Reading a nanobody's interface with a bacterial nucleotidyltransferase domain

The target is a bacterial nucleotidyltransferase domain-containing protein, and the binder is a nanobody, a single antibody domain that reaches its target mainly through three loops called CDR1, CDR2 and CDR3. Residues are numbered sequentially along each chain shown.

Target sequence: MPGIFFPSSSPRFADPGRTVAELKTLSSALGERNALIERICLFGSYAEGNACARSDADVLVVLSRDRRPVRERLEEFLLAFADAPVPVDVLVCTRSELDEARKEGNRFMNRAASGIDLYRRV

Starting nanobody: QVQLAESGGGLVQAGGSLRLSCAASGRISSFKAMGWFRQAPGKERDFVAGILGSFGFTYYADSVKGRFTITRDNYKNTLYLQMDSLKPEDTAVYYCKGIRVDRAERELIEVWGQGTLVTVSS

This is the structural model for those sequences.
């Protein structure tokens, strides 16, 4: 049928396992370059095994300390994940902020911190 | 080129409430973070409230905690700021901001609205 445009082929099949592996590699490199990073956790659809082709990855970065406002921390780590294989939504906290949130029963923070470890400082 | 436009400002007495709206000209979900800022006459623009990622983590300046609530409606492509228990020191021009990541250029792209004036009389 000449002259009929179809959209390009179906969206590429997401490979969540490869994406998680690449995120682990990127996170290890970040941890090696920044001694303040204690942990990087994957949560959300990629951690739960239900990511699709257009899913963003959800990442929690836990720092040993940081006196900057939340938004300044965020801006650094949004750029740090620019090389990721998928877009990354980032939340950044310190260890003490995470401990306080969990003590208060914060369900979101508990879930975020209970995901897959992409990086953990030994 | 998603643009942001604020509305809902006006004159209100101390103790009153207002709801600000920030309409996006495109998909509001394209922003990795969004927030409200304010600028009182003769002062620098200060952070008020933010919302992060698709997971919707919210955070607030200490001066507005418990009085202001940020929400986002992805269907209406609108960010909101519900302002309760308003005080004269809340008088300012309020700005909506969105942040997205240009992954190819490794840059943060900031998008600002034009501002909406809130005046709180004593």
């Amino acid at each position: 049928m000449p002259g009929i445009f179809f959209p390009s082929s179906s969206p590429r099949f997401a490979d969540p396992g490869r994406t998680v592996a690449e995120l682990k590699t990127l996170s290890s490199a970040l941890g090696e370059r920044n001694a303040l990073i204690e942990r990087i956790c994957l949560f959300g659809s990629y951690a739960e095994g239900n990511a699709c082709a257009r899913s963003d990855a959800d990442v929690l970065v836990v720092l040993s300390r940081d006196r900057r406002p939340v938004r300044e921390r965020l801006e650094e780590f949004l750029l740090a994940f620019a090389d990721a294989p998928v877009p990354v939504d980032v939340l950044v906290c310190t260890r003490s902020e995470l401990d306080e949130a969990r003590k208060e029963g914060n369900r979101f923070m508990n879930r975020a911190a209970s995901g897959i470890d992409l990086y953990r400082r030994v | 080129q998603v643009q942001l436009a604020e509305s809902g400002g006006g004159l209100v007495q101390a103790g009153g409430s207002l709801r600000l709206s920030c309409a996006a000209s495109g998909r509001i979900s394209s922003f990795k973070a969004m927030g409200w800022f304010r600028q009182a006459p003769g002062k620098e623009r200060d952070f008020v409230a933010g919302i992060l990622g698709s997971f919707g983590f919210t955070y607030y300046a200490d001066s507005v905690k418990g009085r202001f609530t940020i929400t986002r409606d992805n269907y209406k492509n609108t960010l909101y700021l519900q302002m309760d228990s308003l005080k004269p020191e809340d008088t300012a021009v309020y700005y909506c901001k969105g942040i997205r990541v240009d992954r190819a250029e490794r840059e943060l792209i900031e998008v600002w609205g034009q501002g909406t004036l809130v005046t709180v009389s004593s």

Every structure and every binding effect described here is computed; none is measured.

The site on the target has a greasy helical face, with Val70, Leu74, Leu78 and Leu79 set among the charged Arg71 and Glu75. Beside it lie a strand region with Asp58 and Val88 to Leu91, the helix residue Phe108, and loops holding Phe43, Asp56 and Ala82 to Pro87. On the starting nanobody, Lys32 in CDR1 forms salt bridges with Asp56 and Asp89. CDR2 places Phe55 and Phe57 near Leu91 and Phe108, while CDR3 covers the helix and the Ala82 to Pro87 loop.

The starting design is the first reference. Each trial changes several residues of the current reference at once, and the result replaces it only if binding is expected to improve.

What happens when trial 1 combines Leu52Tyr, Phe55Ile, Val101Thr and Arg103Tyr? The set is expected to hurt binding badly, so the reference stays. In CDR2, Tyr52 gains contacts along Leu78 and Asp89 to Leu91, but Ile55 keeps only Leu91 and Phe108 of the broad patch Phe55 covers. In CDR3, Thr101 shifts from Leu78 to Leu79, and Tyr103 loses Arg103's hydrogen bonds to the backbone of Ala82 and Ala84. A likely reason is that the new tyrosine contacts do not repay these losses, though the edits cannot be separated.

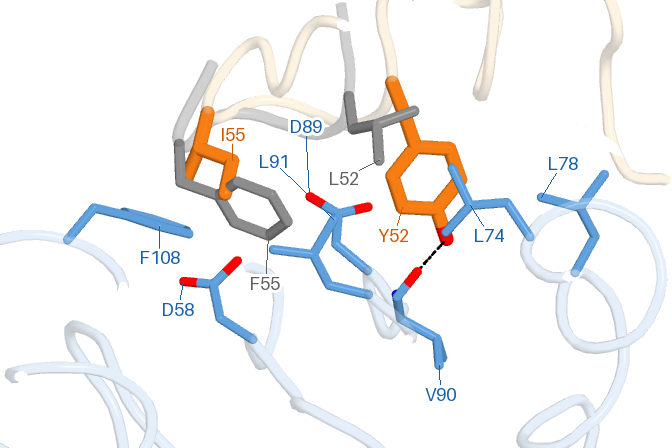
Trial 1, Leu52Tyr and Phe55Ile near target residues Leu74, Asp89, Leu91 and Phe108, with the old side chains gray, the new ones orange and the target's residues blue. Dashes in these pictures mark polar contacts in a single prediction; the text follows the consensus of the predictions, so the two can differ.

Would Gly53Asp, Phe57Trp, Arg103His and Leu108Val, made together in trial 2, suit the site? They are expected to hurt, and by a large margin; the reference is unchanged. The model gives no trustworthy placement for this variant, so only the old contacts can be discussed. Gly53 sits close to the target's Asp89, Phe57 packs against Leu91 and Phe108, Arg103 holds the Ala82 to Pro87 loop, and Leu108 covers Glu75, Leu78 and Leu79. Asp53 would bring a negative charge near Asp89, which may contribute to the poor result.

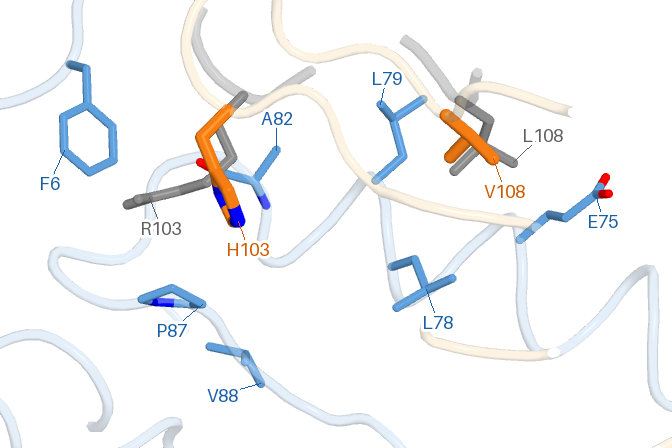
Trial 2, Arg103His and Leu108Val, with target residues including Glu75, Leu78, Leu79, Ala82 and Pro87.

How does the reference compare with a version carrying Lys32Met, Gly53Asn, Glu107Leu and Leu108Glu, the edits of trial 3? The new version is expected to hurt binding severely, and the reference is kept. Its pose is again too uncertain to read. In the reference, Lys32 pairs with two target acids, Asp56 and Asp89, and Met32 has no charge with which to do so. Leu108 rests on a patch that includes Glu75, where Glu108 would add a like charge. Both changes plausibly matter, but Gly53 and Glu107, each only lightly in touch with the target, change too.

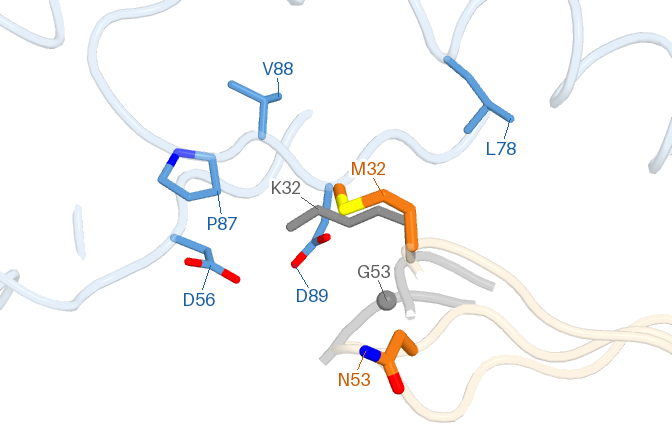
Trial 3, Lys32Met and Gly53Asn near target residues Asp56, Leu78, Pro87, Val88 and Asp89.

Can CDR2 take Ser54Pro, Phe57Trp and Tyr59Arg while CDR3 takes Arg103Lys, as trial 4 asks? This set, too, is expected to hurt strongly, leaving the reference in place. No reliable new contacts are available. Before the change, Ser54 hydrogen-bonds to Asp89 through both its backbone and its side chain, and Tyr59 packs on Val70. Proline lacks the backbone hydrogen that an ordinary residue can donate, and Arg59 puts a charge where an aromatic ring meets a greasy residue. Either could be costly; the trial does not say which is.

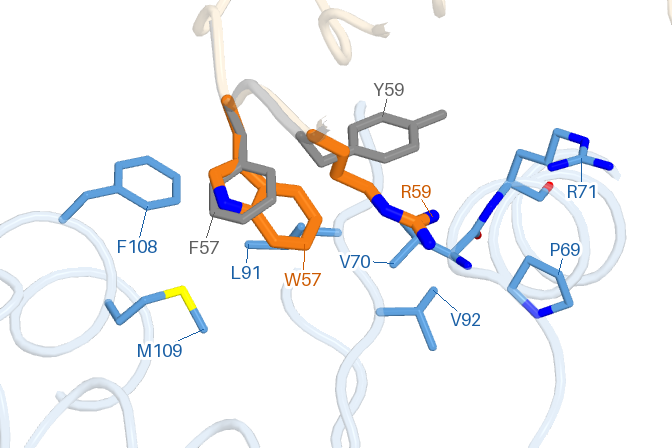
Trial 4, Phe57Trp and Tyr59Arg laid onto the earlier design's pose, near target residues Val70, Arg71, Leu91 and Phe108.

What if trial 5 brings in Lys32Pro, Ala33Leu, Phe55Gly and Arg106Ser? Binding is expected to suffer a large loss, and the reference does not move. Pro32 still touches Leu78 but has no salt bridge. Gly55 is left with only faint contact to Asp89 and Phe108, and Ser106 no longer pairs with Asp83. Against this, Leu33 in CDR1 gains packing on Leu74 and Leu78. The lost charges and the missing aromatic ring probably outweigh that gain, so the result says little about Leu33 itself.

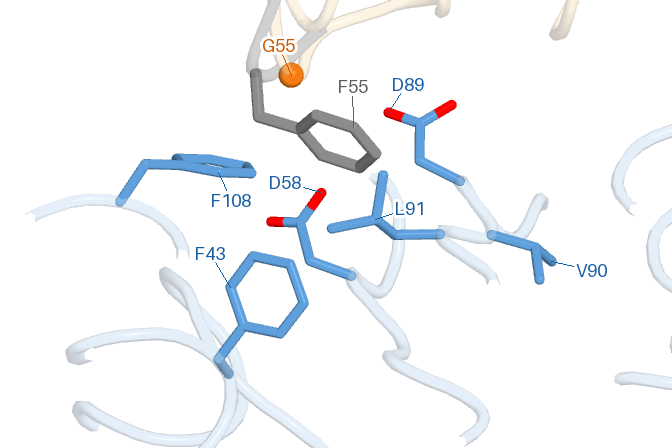
Trial 5, Phe55Gly near target residues Phe43, Asp58, Asp89, Val90, Leu91 and Phe108.

Are gentler swaps at two of these positions tolerated when trial 6 makes Lys32Arg, Phe55Tyr, Ile99Asn and Arg106Leu? The combination is expected to hurt greatly, and the reference remains. Arg32 preserves both salt bridges, while Tyr55 keeps most of the old packing and adds a hydrogen bond to the backbone of Val90. In CDR3, Asn99 moves from Glu75 to Leu78, and Leu106 packs on Ala82 and Asp83 without a salt bridge. The loss of positive charge beside Asp83 is one plausible cause, but not a proven one.

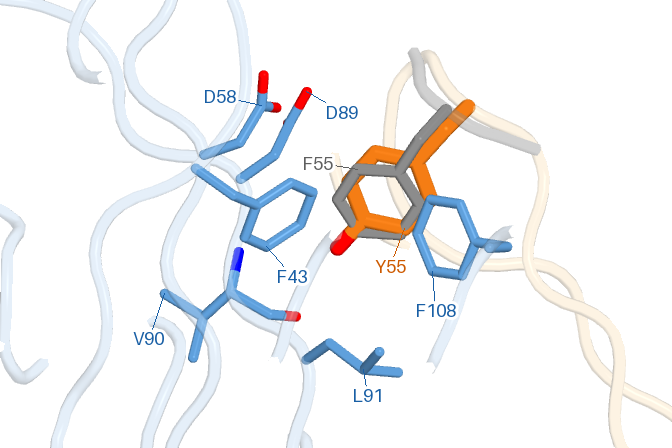
Trial 6, Phe55Tyr near target residues Phe43, Asp58, Asp89, Val90, Leu91 and Phe108.

Does the same Lys32Arg fare differently in trial 7, beside Tyr59Thr, Arg103Ser and Leu108Phe? No: this set is also expected to hurt by a wide margin, and the reference holds. Here Arg32 packs on Leu78 and Pro87 but loses both salt bridges, although its charge is unchanged. Thr59 hardly reaches Val70, and Ser103 hardly reaches Ala82. Phe108 still covers Glu75 and Leu79 but leaves Leu78. The shorter side chains at 59 and 103 probably give up useful contact.

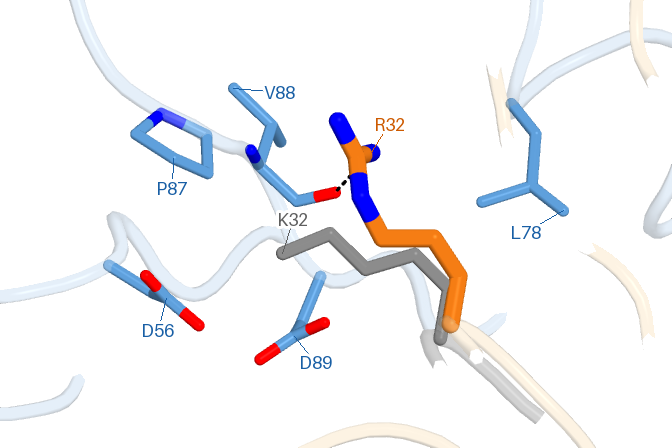
Trial 7, Lys32Arg near target residues Asp56, Leu78, Pro87, Val88 and Asp89.

And if trial 8 introduces Lys32Val, Leu52Phe, Gly53Leu and Phe55Arg? A large loss is expected, so nothing is carried forward. The modelled pose is not dependable enough to show where the new side chains go. What is at stake is clear from the reference: the salt bridges of Lys32, the packing of Leu52 on Leu74, and the broad contact of Phe55 from Phe43 to Phe108. Val32 cannot carry the lost charge, which may be part of the problem.

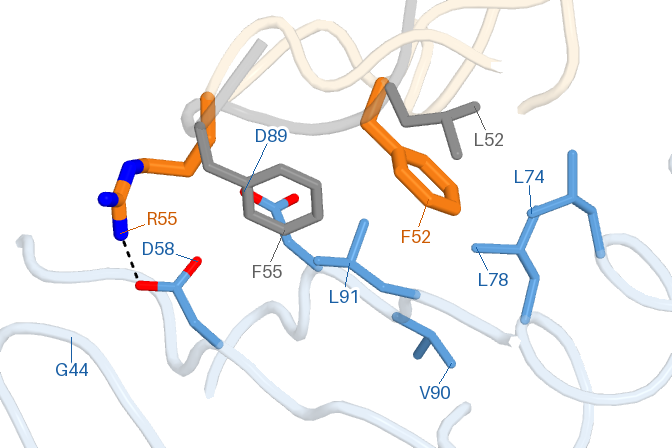
Trial 8, Leu52Phe and Phe55Arg near target residues Asp58, Leu74, Leu78, Asp89 and Leu91.

What does trial 9 do with Leu52Val, Ser54Ala, Phe57Tyr and Asp102Asn? It is expected to help, and the design with all four edits becomes the reference. Val52 keeps the packing on Leu74, and Ala54 keeps its backbone hydrogen bond to Asp89 while losing the one from the side chain. Tyr57 stays on Leu91 and Phe108 and adds Met109. Residue 102 has no steady target contact before or after. The added contact of Tyr57 may contribute, but the contacts alone do not explain the gain.

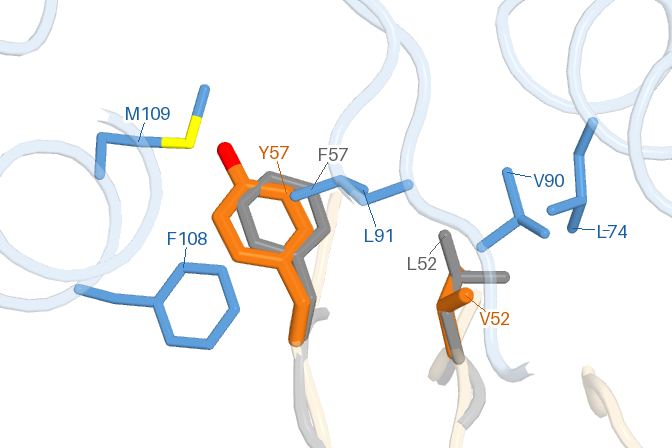
Trial 9, Leu52Val and Phe57Tyr near target residues Leu74, Val90, Leu91, Phe108 and Met109.

Starting from that new reference, can trial 10 add Ala33Ser, Phe55Arg, Tyr59Met and Ile99Thr? They are expected to hurt heavily, and the reference stays. Arg55 forms a salt bridge with Asp58 and still packs on Phe108, but it abandons Phe43, Asp89 and Leu91. Met59 keeps Val70, whereas Thr99 swaps its packing on Glu75 for faint contact with Leu78. A charge pair at 55 seems a poor exchange for the wide aromatic contact, at least in this company.

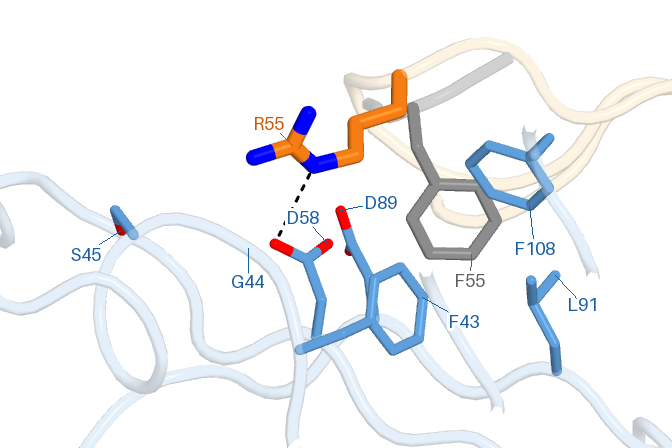
Trial 10, Phe55Arg near target residues Phe43, Asp58, Asp89, Leu91 and Phe108.

Is a greasy side chain enough at 55, when trial 11 makes Phe55Leu with Lys32His, Gly53Ser and Arg103Met? The set is expected to hurt a great deal, so the reference is retained. Leu55 touches all the same target residues as Phe55, so lost partners there cannot be the explanation. His32 packs on Leu78 without a salt bridge, and Met103 keeps Pro87 but not the hydrogen bonds to the loop backbone. Ser53 gains a hydrogen bond to Asp89. The losses at 32 and 103 are the likelier weakness.

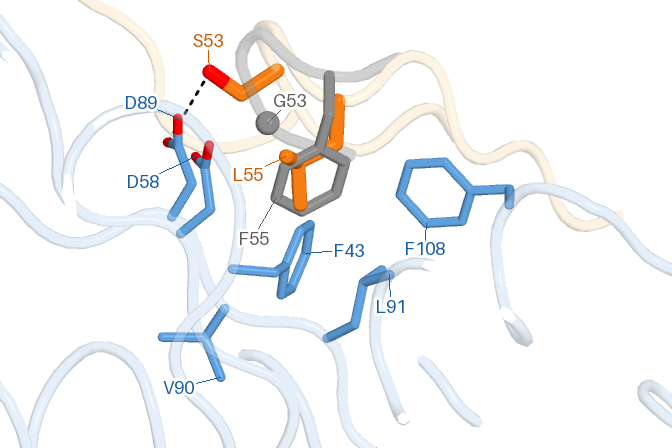
Trial 11, Phe55Leu and Gly53Ser near target residues Phe43, Asp58, Asp89, Leu91 and Phe108.

How would the site receive Lys32Asp, Val101His, Leu108Asp and Glu110Tyr, tried together in trial 12? Badly: a large loss is expected, and the reference is untouched. The new pose cannot be trusted, but the old partners are telling. Asp32 would place a negative charge where Lys32 meets Asp56 and Asp89, and Asp108 would do the same beside Glu75. Repulsion is a reasonable inference. Glu110Tyr removes an existing like charge near Glu75, yet this does not rescue the set.

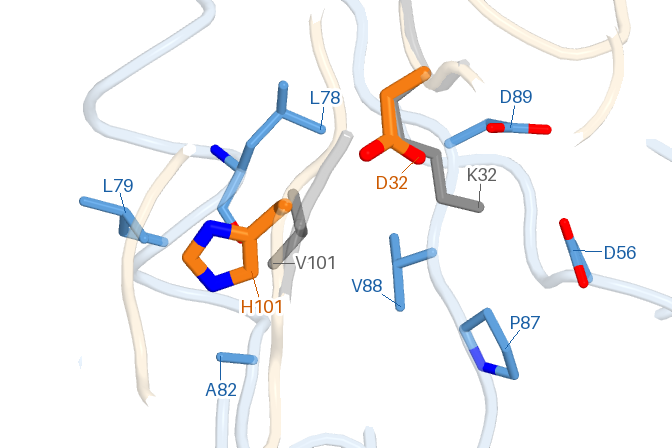
Trial 12, Lys32Asp and Val101His laid onto the earlier design's pose, near target residues Asp56, Leu78, Ala82 and Asp89.

What follows from Val52Ile, Arg106Asn, Glu107Val and Leu108Phe in trial 13? Binding is again expected to be hurt strongly, and the reference carries on. With no confident placement, the new contacts stay unknown. The old ones put Val52 on Leu74, Arg106 in a salt bridge with Asp83, and Leu108 over Glu75, Leu78 and Leu79. Asn106 is neutral and cannot keep that salt bridge, a probable part of the cost.

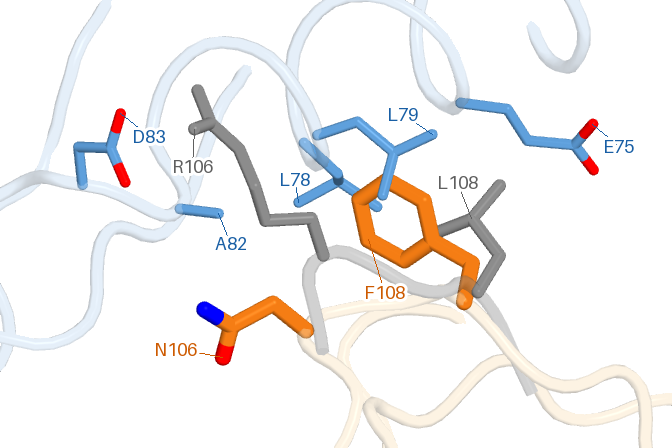
Trial 13, Leu108Phe and Arg106Asn laid onto the earlier design's pose, near target residues Glu75, Leu78, Leu79 and Asp83.

Does it matter if trial 14 returns residue 57 to phenylalanine, with Tyr57Phe, Lys97Arg, Arg106Tyr and Glu110Gly? The set is expected to hurt substantially, and the reference keeps its tyrosine. The variant's pose is unreliable. In the reference, Tyr57 packs on Leu91, Phe108 and Met109, Lys97 forms a salt bridge with Glu75, and Arg106 pairs with Asp83. Arg97 keeps its charge, but Tyr106 does not, so the lost pairing with Asp83 is a plausible contributor. The separate effect of Tyr57Phe stays unknown.

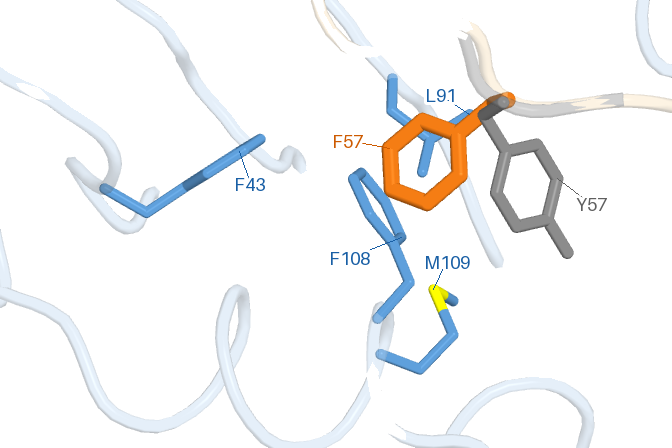
Trial 14, Tyr57Phe laid onto the earlier design's pose, near target residues Phe43, Leu91, Phe108 and Met109.

What do Ser29Thr, Ala33Leu, Gly53Val and Arg106Lys bring in trial 15? Together they are expected to help, and this design becomes the reference. Leu33 packs on Leu74 and Leu78, where Ala33 barely reaches. Lys106 keeps the salt bridge with Asp83 and adds packing on Ala82. Neither Thr29 nor Val53 has steady target contact. There are losses as well: Tyr57 lets go of Phe108 and Met109, and Ala54 trades its backbone hydrogen bond for packing on Asp89. Better greasy cover from Leu33 is a likely contributor, not an isolated cause.

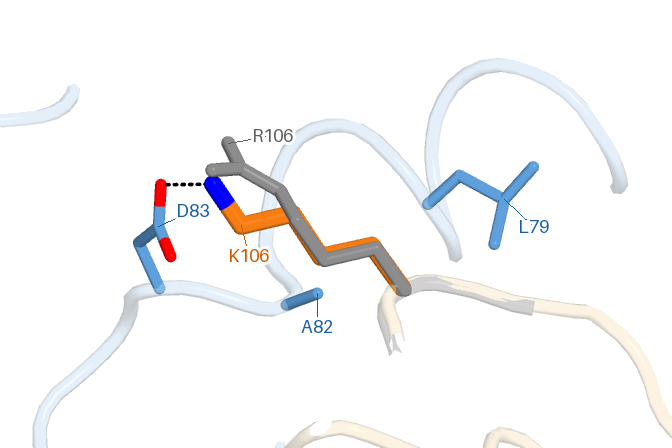
Trial 15, Arg106Lys near target residues Leu79, Ala82 and Asp83.

Can CDR3 then absorb Ile99Asn, Arg103Tyr, Lys106Met and Leu108His, as in trial 16? These edits are expected to hurt by a large margin, and the reference stands. Asn99 replaces packing on Glu75 with a hydrogen bond to it. Tyr103 reaches Ala82 but loses Val86, Pro87 and the hydrogen bond to the backbone of Ala84. Met106 still packs on Ala82 without the salt bridge to Asp83, while His108 exchanges Leu79 for Leu78. The lost positive charges at 103 and 106 probably weaken the hold on this acidic loop.

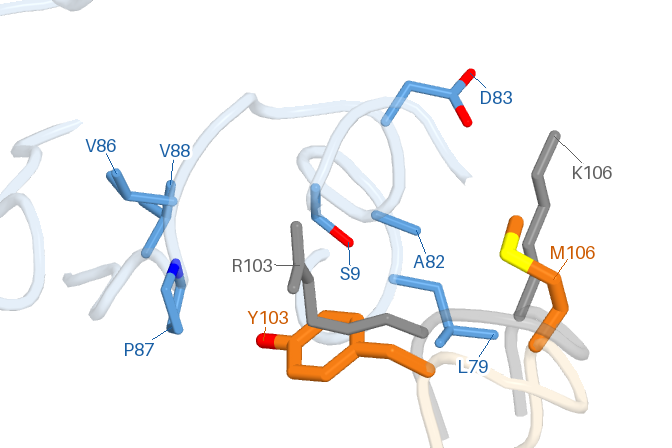
Trial 16, Arg103Tyr and Lys106Met near target residues Leu79, Ala82, Asp83, Val86 and Pro87.

The overall best is therefore the design from trial 15, which is expected to help by a large margin compared with the start.

Final nanobody: QVQLAESGGGLVQAGGSLRLSCAASGRITSFKLMGWFRQAPGKERDFVAGIVVAFGYTYYADSVKGRFTITRDNYKNTLYLQMDSLKPEDTAVYYCKGIRVNRAEKELIEVWGQGTLVTVSS

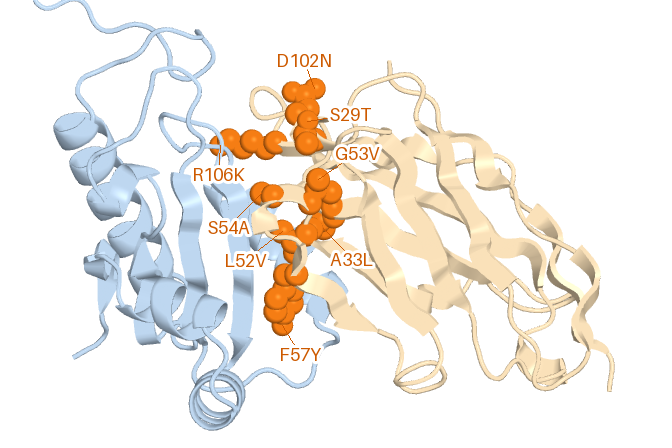
The whole final complex, with the target pale blue, the binder pale orange and the side chains that differ from the start shown as orange spheres.

What does this target want from a binder? The predictions favor positive charge facing its acids. Lys32 meets Asp56 and Asp89, and every replacement tried there falls in a losing set, even arginine, which keeps the salt bridges in one trial and loses them in another. At 106, arginine and lysine both appear in favored designs, paired with Asp83; all the uncharged replacements sit in losing sets. Arg103 also looks worth keeping for its grip on the loop backbone and its packing on Val86 and Pro87.

They also favor greasy or aromatic cover. Phe55 spans Phe43 to Phe108, and no substitute for it appears in a favored set, although leucine preserves its contacts. Tyrosine suits 57 and valine suits 52 in the designs carried forward. Leu33 adds cover over Leu74 and Leu78, but it cannot rescue the losses in trial 5. Leu108 and Tyr59 are best left alone on present evidence.

The clearest thing to avoid is negative charge at 32 or 108, close to the target's own acids. Small or uncharged stand-ins for the key CDR3 arginine at 103 also look risky. Because edits always come in groups, these are leanings rather than proofs for single residues, and whether any of these designs really binds remains unknown.